The surface this antibody covers is part helix, part loop and part strand, with a run of charged side chains along the helix and nonpolar patches beside it. It belongs to an Amphi-Trp domain-containing protein from the Asgard group.

Here is the target: MDIDQFEFEEELTQNALADLLEKVADEIRKGESLELPMPSLREGVITLPLNEPIETGIEVKLRKSKIRLNIALGWTRFDFAEVGD

And here is the starting binder, an Fv with heavy and light chains: VH: EVQLQESGPSLVKPSQTLSLTCSVTGDSISNYRVSWIRKFPGNKLEYMGYINSAGSIYYHPSLKSRISITRDTSKNQYYLQLNSVTTEDTATYYCARSYLDYWGQGTSVTVSS VL: DIVLTQSPATLSVTPGDSVSLSCRASQSATFFLHWYQQKSHESPRLLIKYAAALESGIPSRFSGSGSGTDFTLSINSVETEDFGMYFCQQSFSLPYTFGGGTKLEIK

Here is the predicted structure of the unmutated complex.
Amino acid sequence: MDIDQFEFEEELTQNALADLLEKVADEIRKGESLELPMPSLREGVITLPLNEPIETGIEVKLRKSKIRLNIALGWTRFDFAEVGD
Amino acid sequence: EVQLQESGPSLVKPSQTLSLTCSVTGDSISNYRVSWIRKFPGNKLEYMGYINSAGSIYYHPSLKSRISITRDTSKNQYYLQLNSVTTEDTATYYCARSYLDYWGQGTSVTVSS
Amino acid sequence: DIVLTQSPATLSVTPGDSVSLSCRASQSATFFLHWYQQKSHESPRLLIKYAAALESGIPSRFSGSGSGTDFTLSINSVETEDFGMYFCQQSFSLPYTFGGGTKLEIK
């Protein structure tokens, strides 16, 4: 497999989700790295170095009984900057 | 290195207002949430509330009618005000940054006649 | 509110022993459970975040495990500087709550 993929799926209260997103916002604003909880890892977190520009996508799918909101963020890793993004 | 330090009176009379200051050095407070936590005699900790980087505020429901949390970003300070105190408000008061990863040294407050 | 019950209330050990401290939640906190150490005359210090993630600068003899309602803090080979109070705290649901603490003391 050419890529590493890490994920978790959990049901959160509105308050727990808001706290997590606020943490993400604070860390993005600081501009150094983004640390996310990742229980599947032995270390329990994953730390991502930030790099501008940040490609940002928002997708909303409205179904009869469900709403899906996807927020996708992406950027070039530091050591691949010559490839562009 | 970030440091938080609480300051204020160590003795307050019942029915008065407790006012505390959290002074921050080593970083700008505009980037962080700050929380107030108190520790009662007997080692019980209570989360009192926060003010976040956007200025949004949360108060513990049991304190909501008498608590105020504010900040002054130009002074790099946070403030706690607790009105109408009783002896049950006797505690050590802490400010803590972000998601409680840095705590101040605490300030002991006694509410007594 | 999520009530956190810590056990034992006091744990007496000799340096070099390995110990486990329990925190049980009255309802699920998923992995939003954190551990703090407070030594005499000091402020609390974050040890473990999100049940199992070691905070930067914390010795690797500390570890956390669990999810949902049952959580454990483990210390492999307790050192003399480890004696003090240990608290769990949940951030899953407001108001955030703390456990009643476990005192780790020298036997």

Numbering runs sequentially along each chain, without an antibody numbering scheme. Every structure here is computed, and every binding outcome is inferred from those structures, with nothing measured. We compare each mutant with the template, meaning the best design so far.

## Mutant 1: heavy 33 and light 50

We begin with heavy p.Arg33His + light p.Tyr50Phe. The arginine, in CDR-H1, forms salt bridges with target Asp19 and Glu22, and the tyrosine, in CDR-L2, rests against target Pro37. The predicted outcome for engagement of the target is a loss, so we keep the template.

The mutant has no reliable pose. Histidine is shorter than arginine and mostly uncharged, so it may serve those acids poorly, but we cannot separate that from the missing tyrosine hydroxyl.

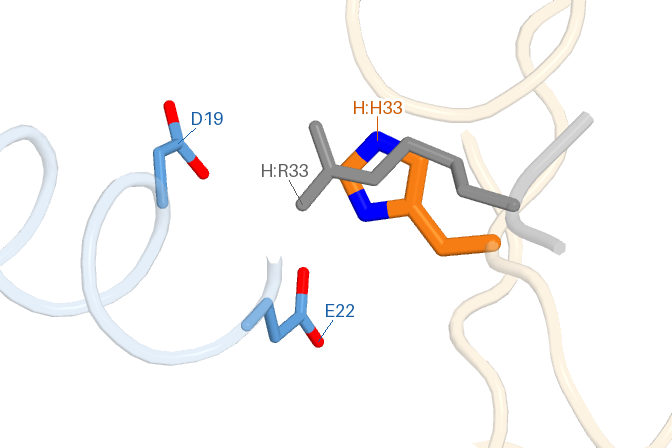
Heavy p.Arg33His beside target Asp19 and Glu22, with the old side chain gray, the new one orange and target residues blue. Dashes in these pictures mark polar contacts in a single prediction; the discussion ignores those that don't recur across predictions.

## Mutant 2: light 30 and 92

Next is light p.Thr30Ser + p.Phe92Tyr. Thr30, in CDR-L1, leans on target Glu10. Phe92, in CDR-L3, covers target Leu12, Thr13 and Ala16, and its backbone hydrogen-bonds to Thr13. Here's the takeaway: predicted binding holds steady, and the template stays.

Ser30 hydrogen-bonds to Glu10. Tyr92 keeps the Thr13 and Ala16 contacts and bonds to the backbone of target Glu11, but leaves Leu12, while light Ala53 picks up target Val45. Perhaps the gains and the lost packing cancel.

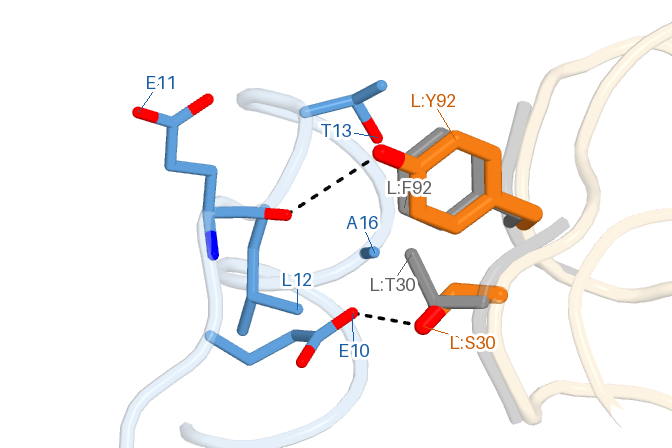
Light p.Thr30Ser + p.Phe92Tyr with target Glu10, Glu11, Leu12, Thr13 and Ala16.

## Mutant 3: heavy 99 and light 31

Now take heavy p.Tyr99Asp + light p.Phe31Met. Tyr99, in CDR-H3, lies against target Lys23 and hydrogen-bonds to its backbone. Phe31 nestles among target Phe8, Glu10, Pro37 and Pro39. The short version: likely worse binding, so neither replacement goes forward.

The model cannot place this mutant with confidence. Aspartate would bring negative charge toward an already acid-rich helix, and methionine lacks the flat face that suits prolines. Either could be responsible.

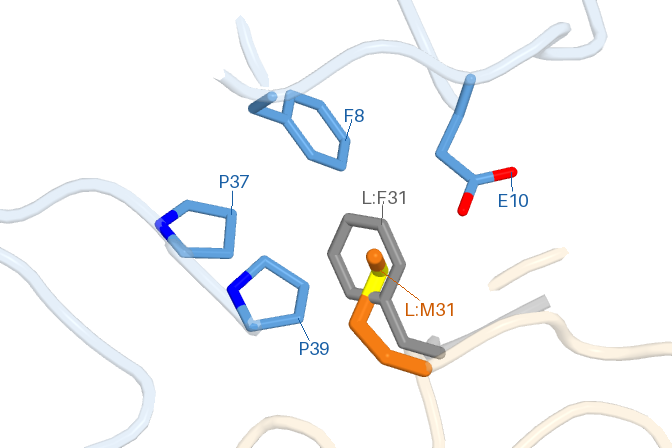
Light p.Phe31Met with target Phe8, Glu10, Pro37 and Pro39.

## Mutant 4: light 93

Light p.Ser93Asp changes a CDR-L3 residue that has no consistent contact with the target. The binding outlook is likely positive, and this becomes our template.

Asp93 hydrogen-bonds to target Asn15. A carboxylate is a good acceptor for an asparagine amide, so the replacement plausibly adds a contact at little cost.

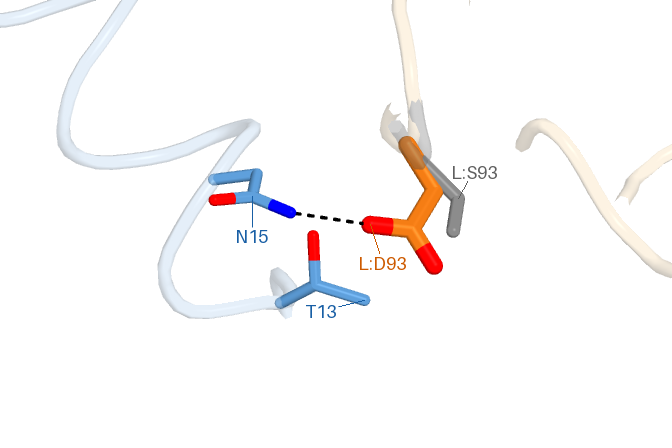
Light p.Ser93Asp with target Thr13 and Asn15.

## Mutant 5: heavy 99 and light 30

Consider heavy p.Tyr99Phe + light p.Thr30Ser. In the current template, Tyr99 rests on target Lys23 and Thr30 on target Glu10. With this pair, predicted binding comes out stronger than for the template, and we carry both forward.

Phe99 spreads across target Asp19, Glu22 and Lys23, and Ser30 again hydrogen-bonds to Glu10. Without its hydroxyl, the ring may settle better against the carbon portions of those side chains. Ser30 also appeared in a neutral pair, which makes Phe99 a tempting explanation, but neither is tested alone.

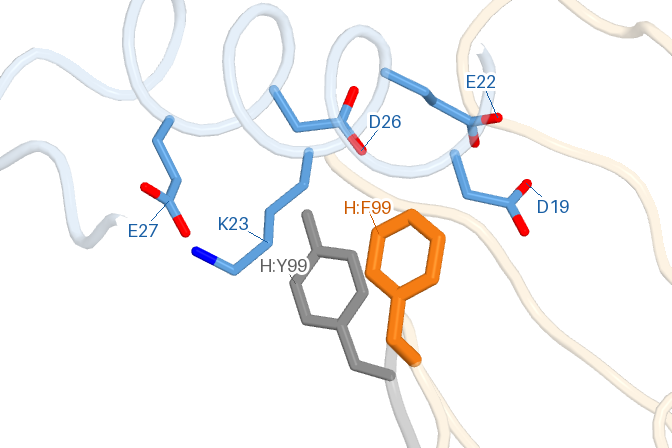
Heavy p.Tyr99Phe with target Asp19, Glu22, Lys23, Asp26 and Glu27.

## Mutant 6: light 30

Light p.Ser30Asn replaces the serine that hydrogen-bonds to target Glu10. The predicted outcome for engagement is essentially no change, so serine stays.

Asn30 bonds to the same glutamate. Hydroxyl and amide can each donate to a carboxylate, and apparently either will do here.

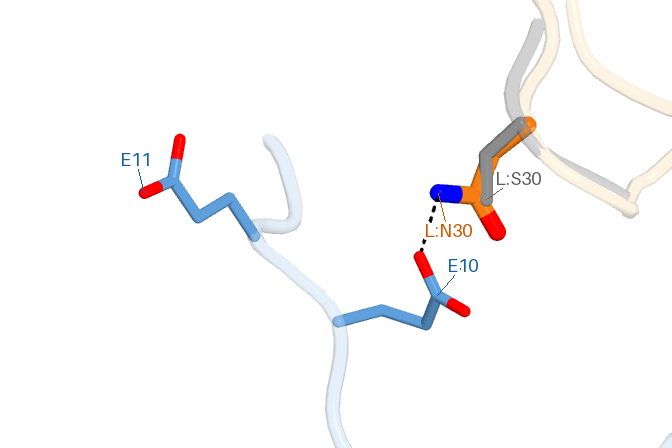
Light p.Ser30Asn with target Glu10 and Glu11.

## Mutant 7: heavy 27 and light 96

We turn to heavy p.Asp27Glu + light p.Tyr96Phe. Asp27, in CDR-H1, makes a salt bridge with target Lys30, and Tyr96, in CDR-L3, hydrogen-bonds to target Asp19. The takeaway is that modelled binding deteriorates, and we set the pair aside.

Glu27 preserves the salt bridge, whereas Phe96 only grazes Asp19. The missing hydroxyl is the natural suspect, though the longer acid could contribute.

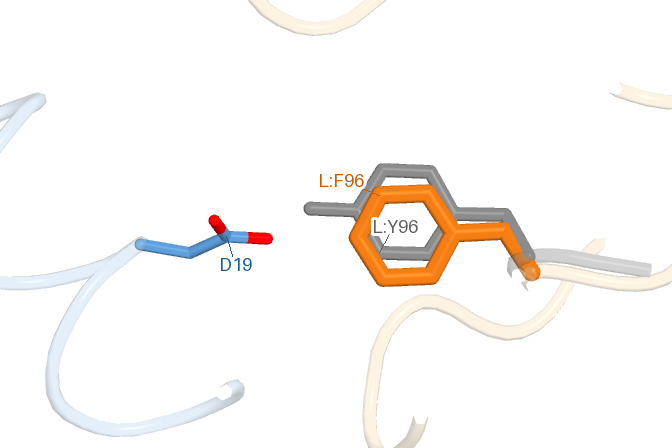
Light p.Tyr96Phe with target Asp19.

## Mutant 8: light 50

Light p.Tyr50Lys exchanges the ring lying on target Pro37 for a flexible, charged chain. In short, binding is likely far worse, and the template is unchanged.

No trustworthy pose emerges. Aromatic rings stack well on proline, and lysine probably cannot supply that fit. The earlier mutant carrying phenylalanine here also fared worse, but it changed heavy Arg33 too, so whether any ring would suffice remains open.

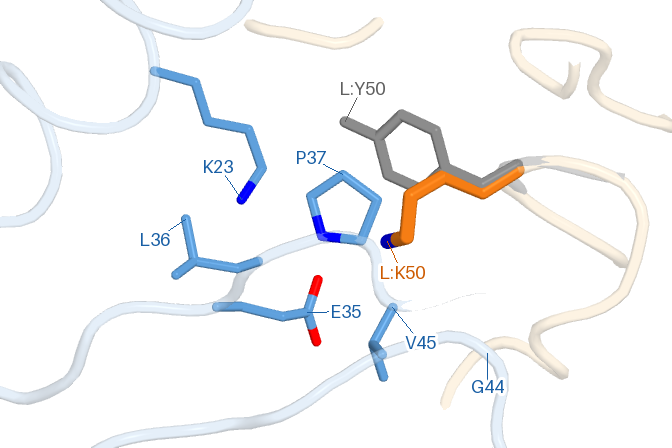
Light p.Tyr50Lys, laid onto the earlier design's pose, with target Lys23, Glu35, Leu36, Pro37, Gly44 and Val45.

## Mutant 9: light 52

Nearby in CDR-L2, light p.Ala52Lys replaces a small residue that just brushes target Glu43. The outlook for binding is likely positive, and we adopt the lysine.

Lys52 lies along target Pro39 and Gly44 and hydrogen-bonds to the backbone of Pro39 and Leu41. Its long stem provides packing while its amino group can reach backbone carbonyls, which probably explains the gain. Notice that no salt bridge is involved.

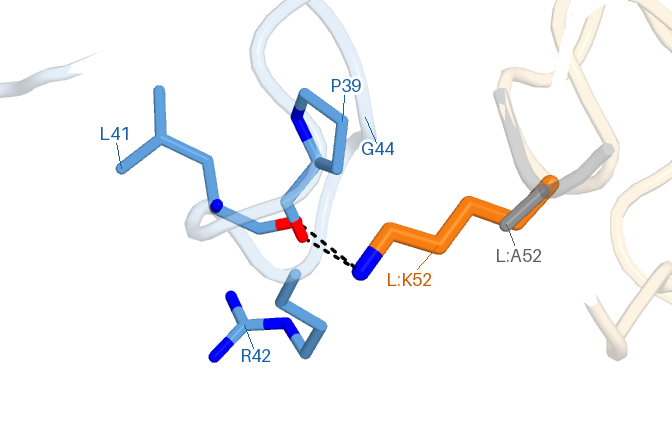
Light p.Ala52Lys with target Pro39, Leu41, Arg42 and Gly44.

## Mutant 10: heavy 101

Heavy p.Asp101Glu lengthens a CDR-H3 acid that makes no lasting target contact. Predicted binding comes out about equal to the template's, and we retain aspartate.

Glu101 does not engage the target either. The same charge, away from the interface, presumably makes little difference.

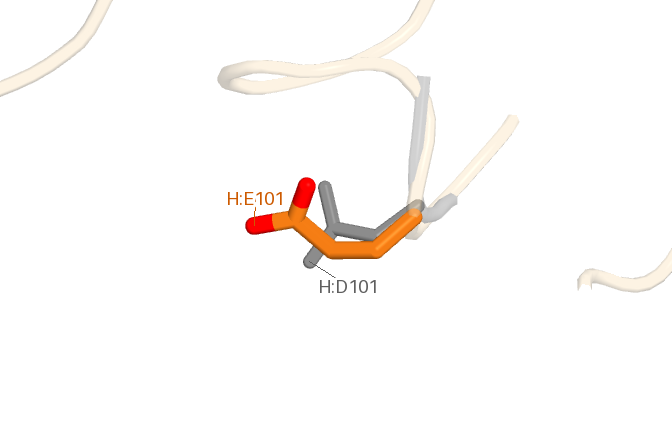
Heavy p.Asp101Glu, with no target residue close enough to be drawn.

## Mutant 11: heavy 33 and light 94

Here we have heavy p.Arg33Lys + light p.Leu94Gln. Arg33 bridges target Asp19 and Glu22, while Leu94, in CDR-L3, sits against target Asn15. The computed outcome for engagement is a loss, so the template stands.

Lys33 holds Glu22 but not Asp19, and heavy Phe99 also slips off Asp19. Gln94 still touches Asn15, and light Asp93 gains packing on target Thr13. A looser hold around Asp19 may be the cost, though this pair cannot assign it to one replacement.

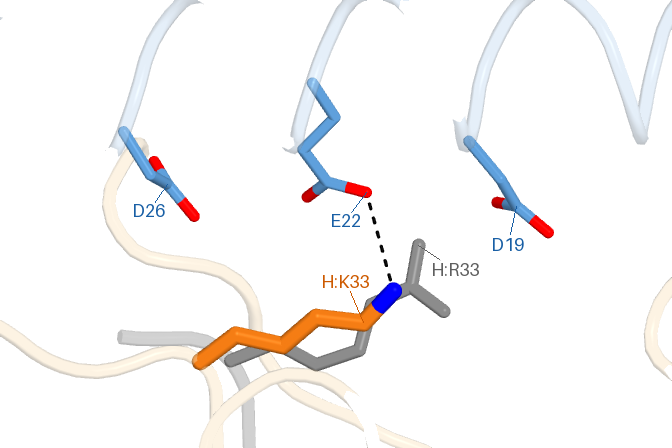
Heavy p.Arg33Lys with target Asp19, Glu22 and Asp26.

## Mutant 12: heavy 33

Now heavy p.Arg33Lys comes alone, again replacing the partner of target Asp19 and Glu22. Our takeaway: predicted binding deteriorates, and arginine stays.

This time lysine keeps the salt bridges to Asp19 and Glu22, so their presence is not enough. Heavy Phe99 again loses Asp19, heavy Arg97 sits near the like-charged target Lys30, and light Tyr50 touches target Lys23. Arginine's broad guanidinium group may hold this region in a geometry that lysine cannot reproduce.

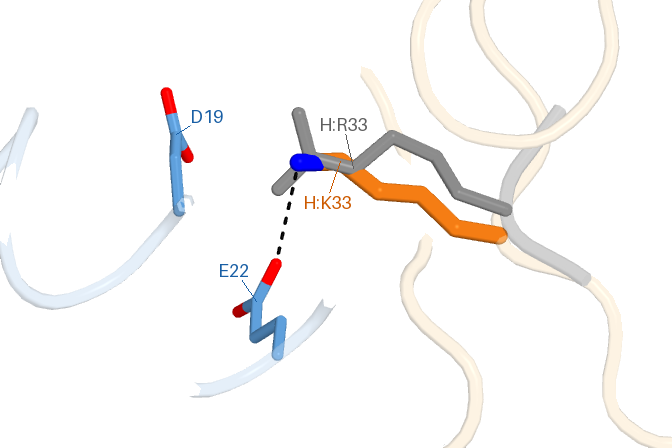
Heavy p.Arg33Lys with target Asp19 and Glu22.

## Mutant 13: heavy 31 and light 32

Heavy p.Asn31Ser + light p.Phe32Leu alters CDR1 of each chain. Asn31 scarcely meets target Asp26, and Phe32 presses on target Leu12. The short version is likely better binding, and both replacements enter the template.

Ser31 has no regular contact, and Leu32 only skims target Leu12 and Ala16. Elsewhere, light Tyr50 gains target Val45 and light Asp93 gains target Thr13. Smaller side chains might let the partners settle differently, but the replaced residues' own contacts do not explain the gain.

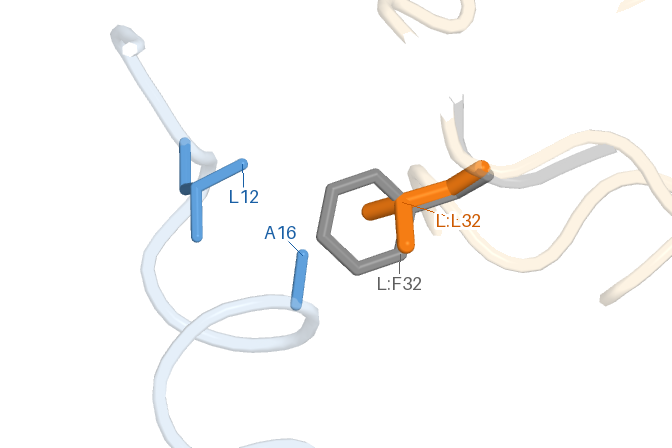
Light p.Phe32Leu with target Leu12 and Ala16.

## Mutant 14: heavy 32 and light 94

In heavy p.Tyr32Glu + light p.Leu94Tyr, we replace a tyrosine in faint contact with target Asp26 and the leucine against target Asn15. The binding outlook is likely neutral, so we keep the template.

Glu32 forms a salt bridge with target Lys30. Tyr94 covers Asn15 and target Asp19, hydrogen-bonding to the latter. However, light Asp93 loses its bond to Asn15, and heavy Arg97 approaches the positive Lys30. These costs may offset the new contacts.

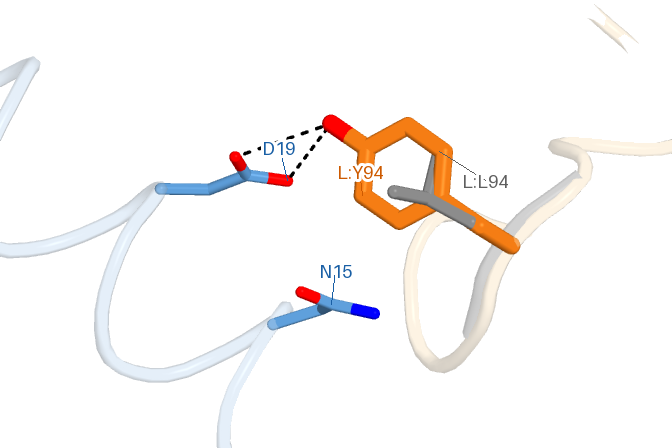
Light p.Leu94Tyr with target Asn15 and Asp19.

## Mutant 15: light 52 and 53

Take light p.Lys52Leu + p.Ala53Asp. Lys52 bonds to the backbone of target Pro39 and Leu41 and lies along Pro39 and Gly44, while Ala53 fits against target Gly44 and Val45. Predicted binding comes out far weaker than for the template, and we keep neither.

Leu52 retains the packing but cannot make those hydrogen bonds. Asp53 still touches Val45 but puts negative charge near target Glu35. Light Tyr50 shifts from Val45 toward target Lys23, and light Asp93 loses its bond to target Asn15. Lost bonding and repulsion could both contribute.

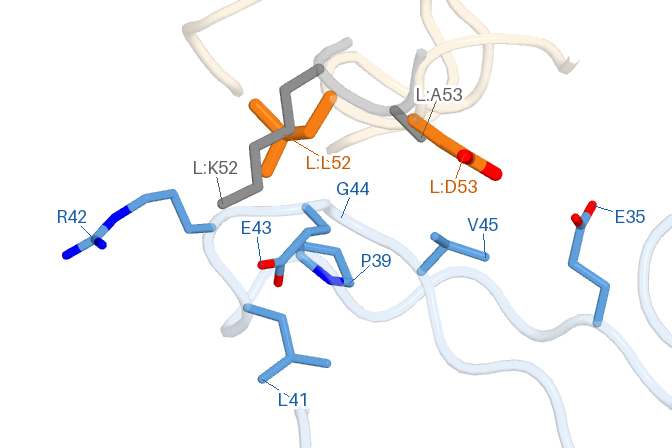
Light p.Lys52Leu + p.Ala53Asp with target Glu35, Pro39, Leu41, Arg42, Glu43, Gly44 and Val45.

## The design and its target

The best design overall is mutant 13, carrying heavy p.Asn31Ser + p.Tyr99Phe and light p.Thr30Ser + p.Phe32Leu + p.Ala52Lys + p.Ser93Asp. It is predicted to bind far better than the start, with moderate confidence in the modelled interface.

Its sequence is: VH: EVQLQESGPSLVKPSQTLSLTCSVTGDSISSYRVSWIRKFPGNKLEYMGYINSAGSIYYHPSLKSRISITRDTSKNQYYLQLNSVTTEDTATYYCARSFLDYWGQGTSVTVSS VL: DIVLTQSPATLSVTPGDSVSLSCRASQSASFLLHWYQQKSHESPRLLIKYAKALESGIPSRFSGSGSGTDFTLSINSVETEDFGMYFCQQSFDLPYTFGGGTKLEIK

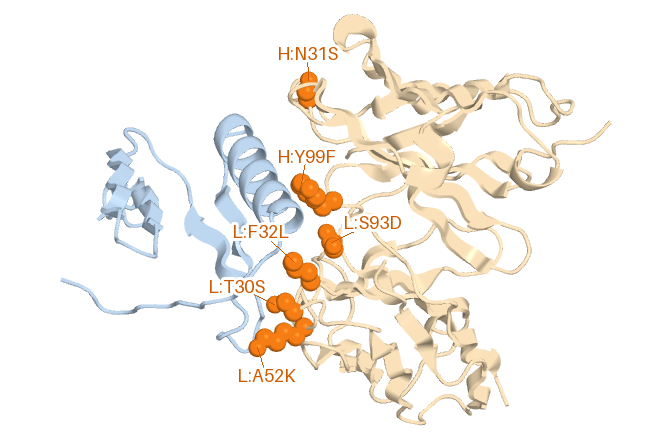
The whole final complex, with the target pale blue, the binder pale orange and side chains that differ from the start as orange spheres.

So what does this target want? Along its helix, the predictions favor arginine at heavy 33 for target Asp19 and Glu22, supported by the light Tyr96 hydroxyl and the heavy Phe99 ring. Heavy Asn52 and Ser53 supply hydrogen bonds to target Glu22 and Asp26, and an acid at heavy 27 meets target Lys30. Light 93 favors aspartate, an acceptor for target Asn15.

On the loops and strands, the favored design places light Phe31 and Tyr50 against the prolines, and light Phe92 against target Leu12 and Thr13. Light 30 accommodates a small donor for target Glu10, light 52 favors a long lysine that reaches the loop backbone, and light Lys49 pairs with target Glu35.

The predictions argue against lysine at heavy 33 or light 50. More tentatively, because the evidence comes from pairs, they discourage histidine at heavy 33, an acid at heavy 99 or light 53, and giving up the light 31 ring, the light 52 amino group or the light 96 hydroxyl.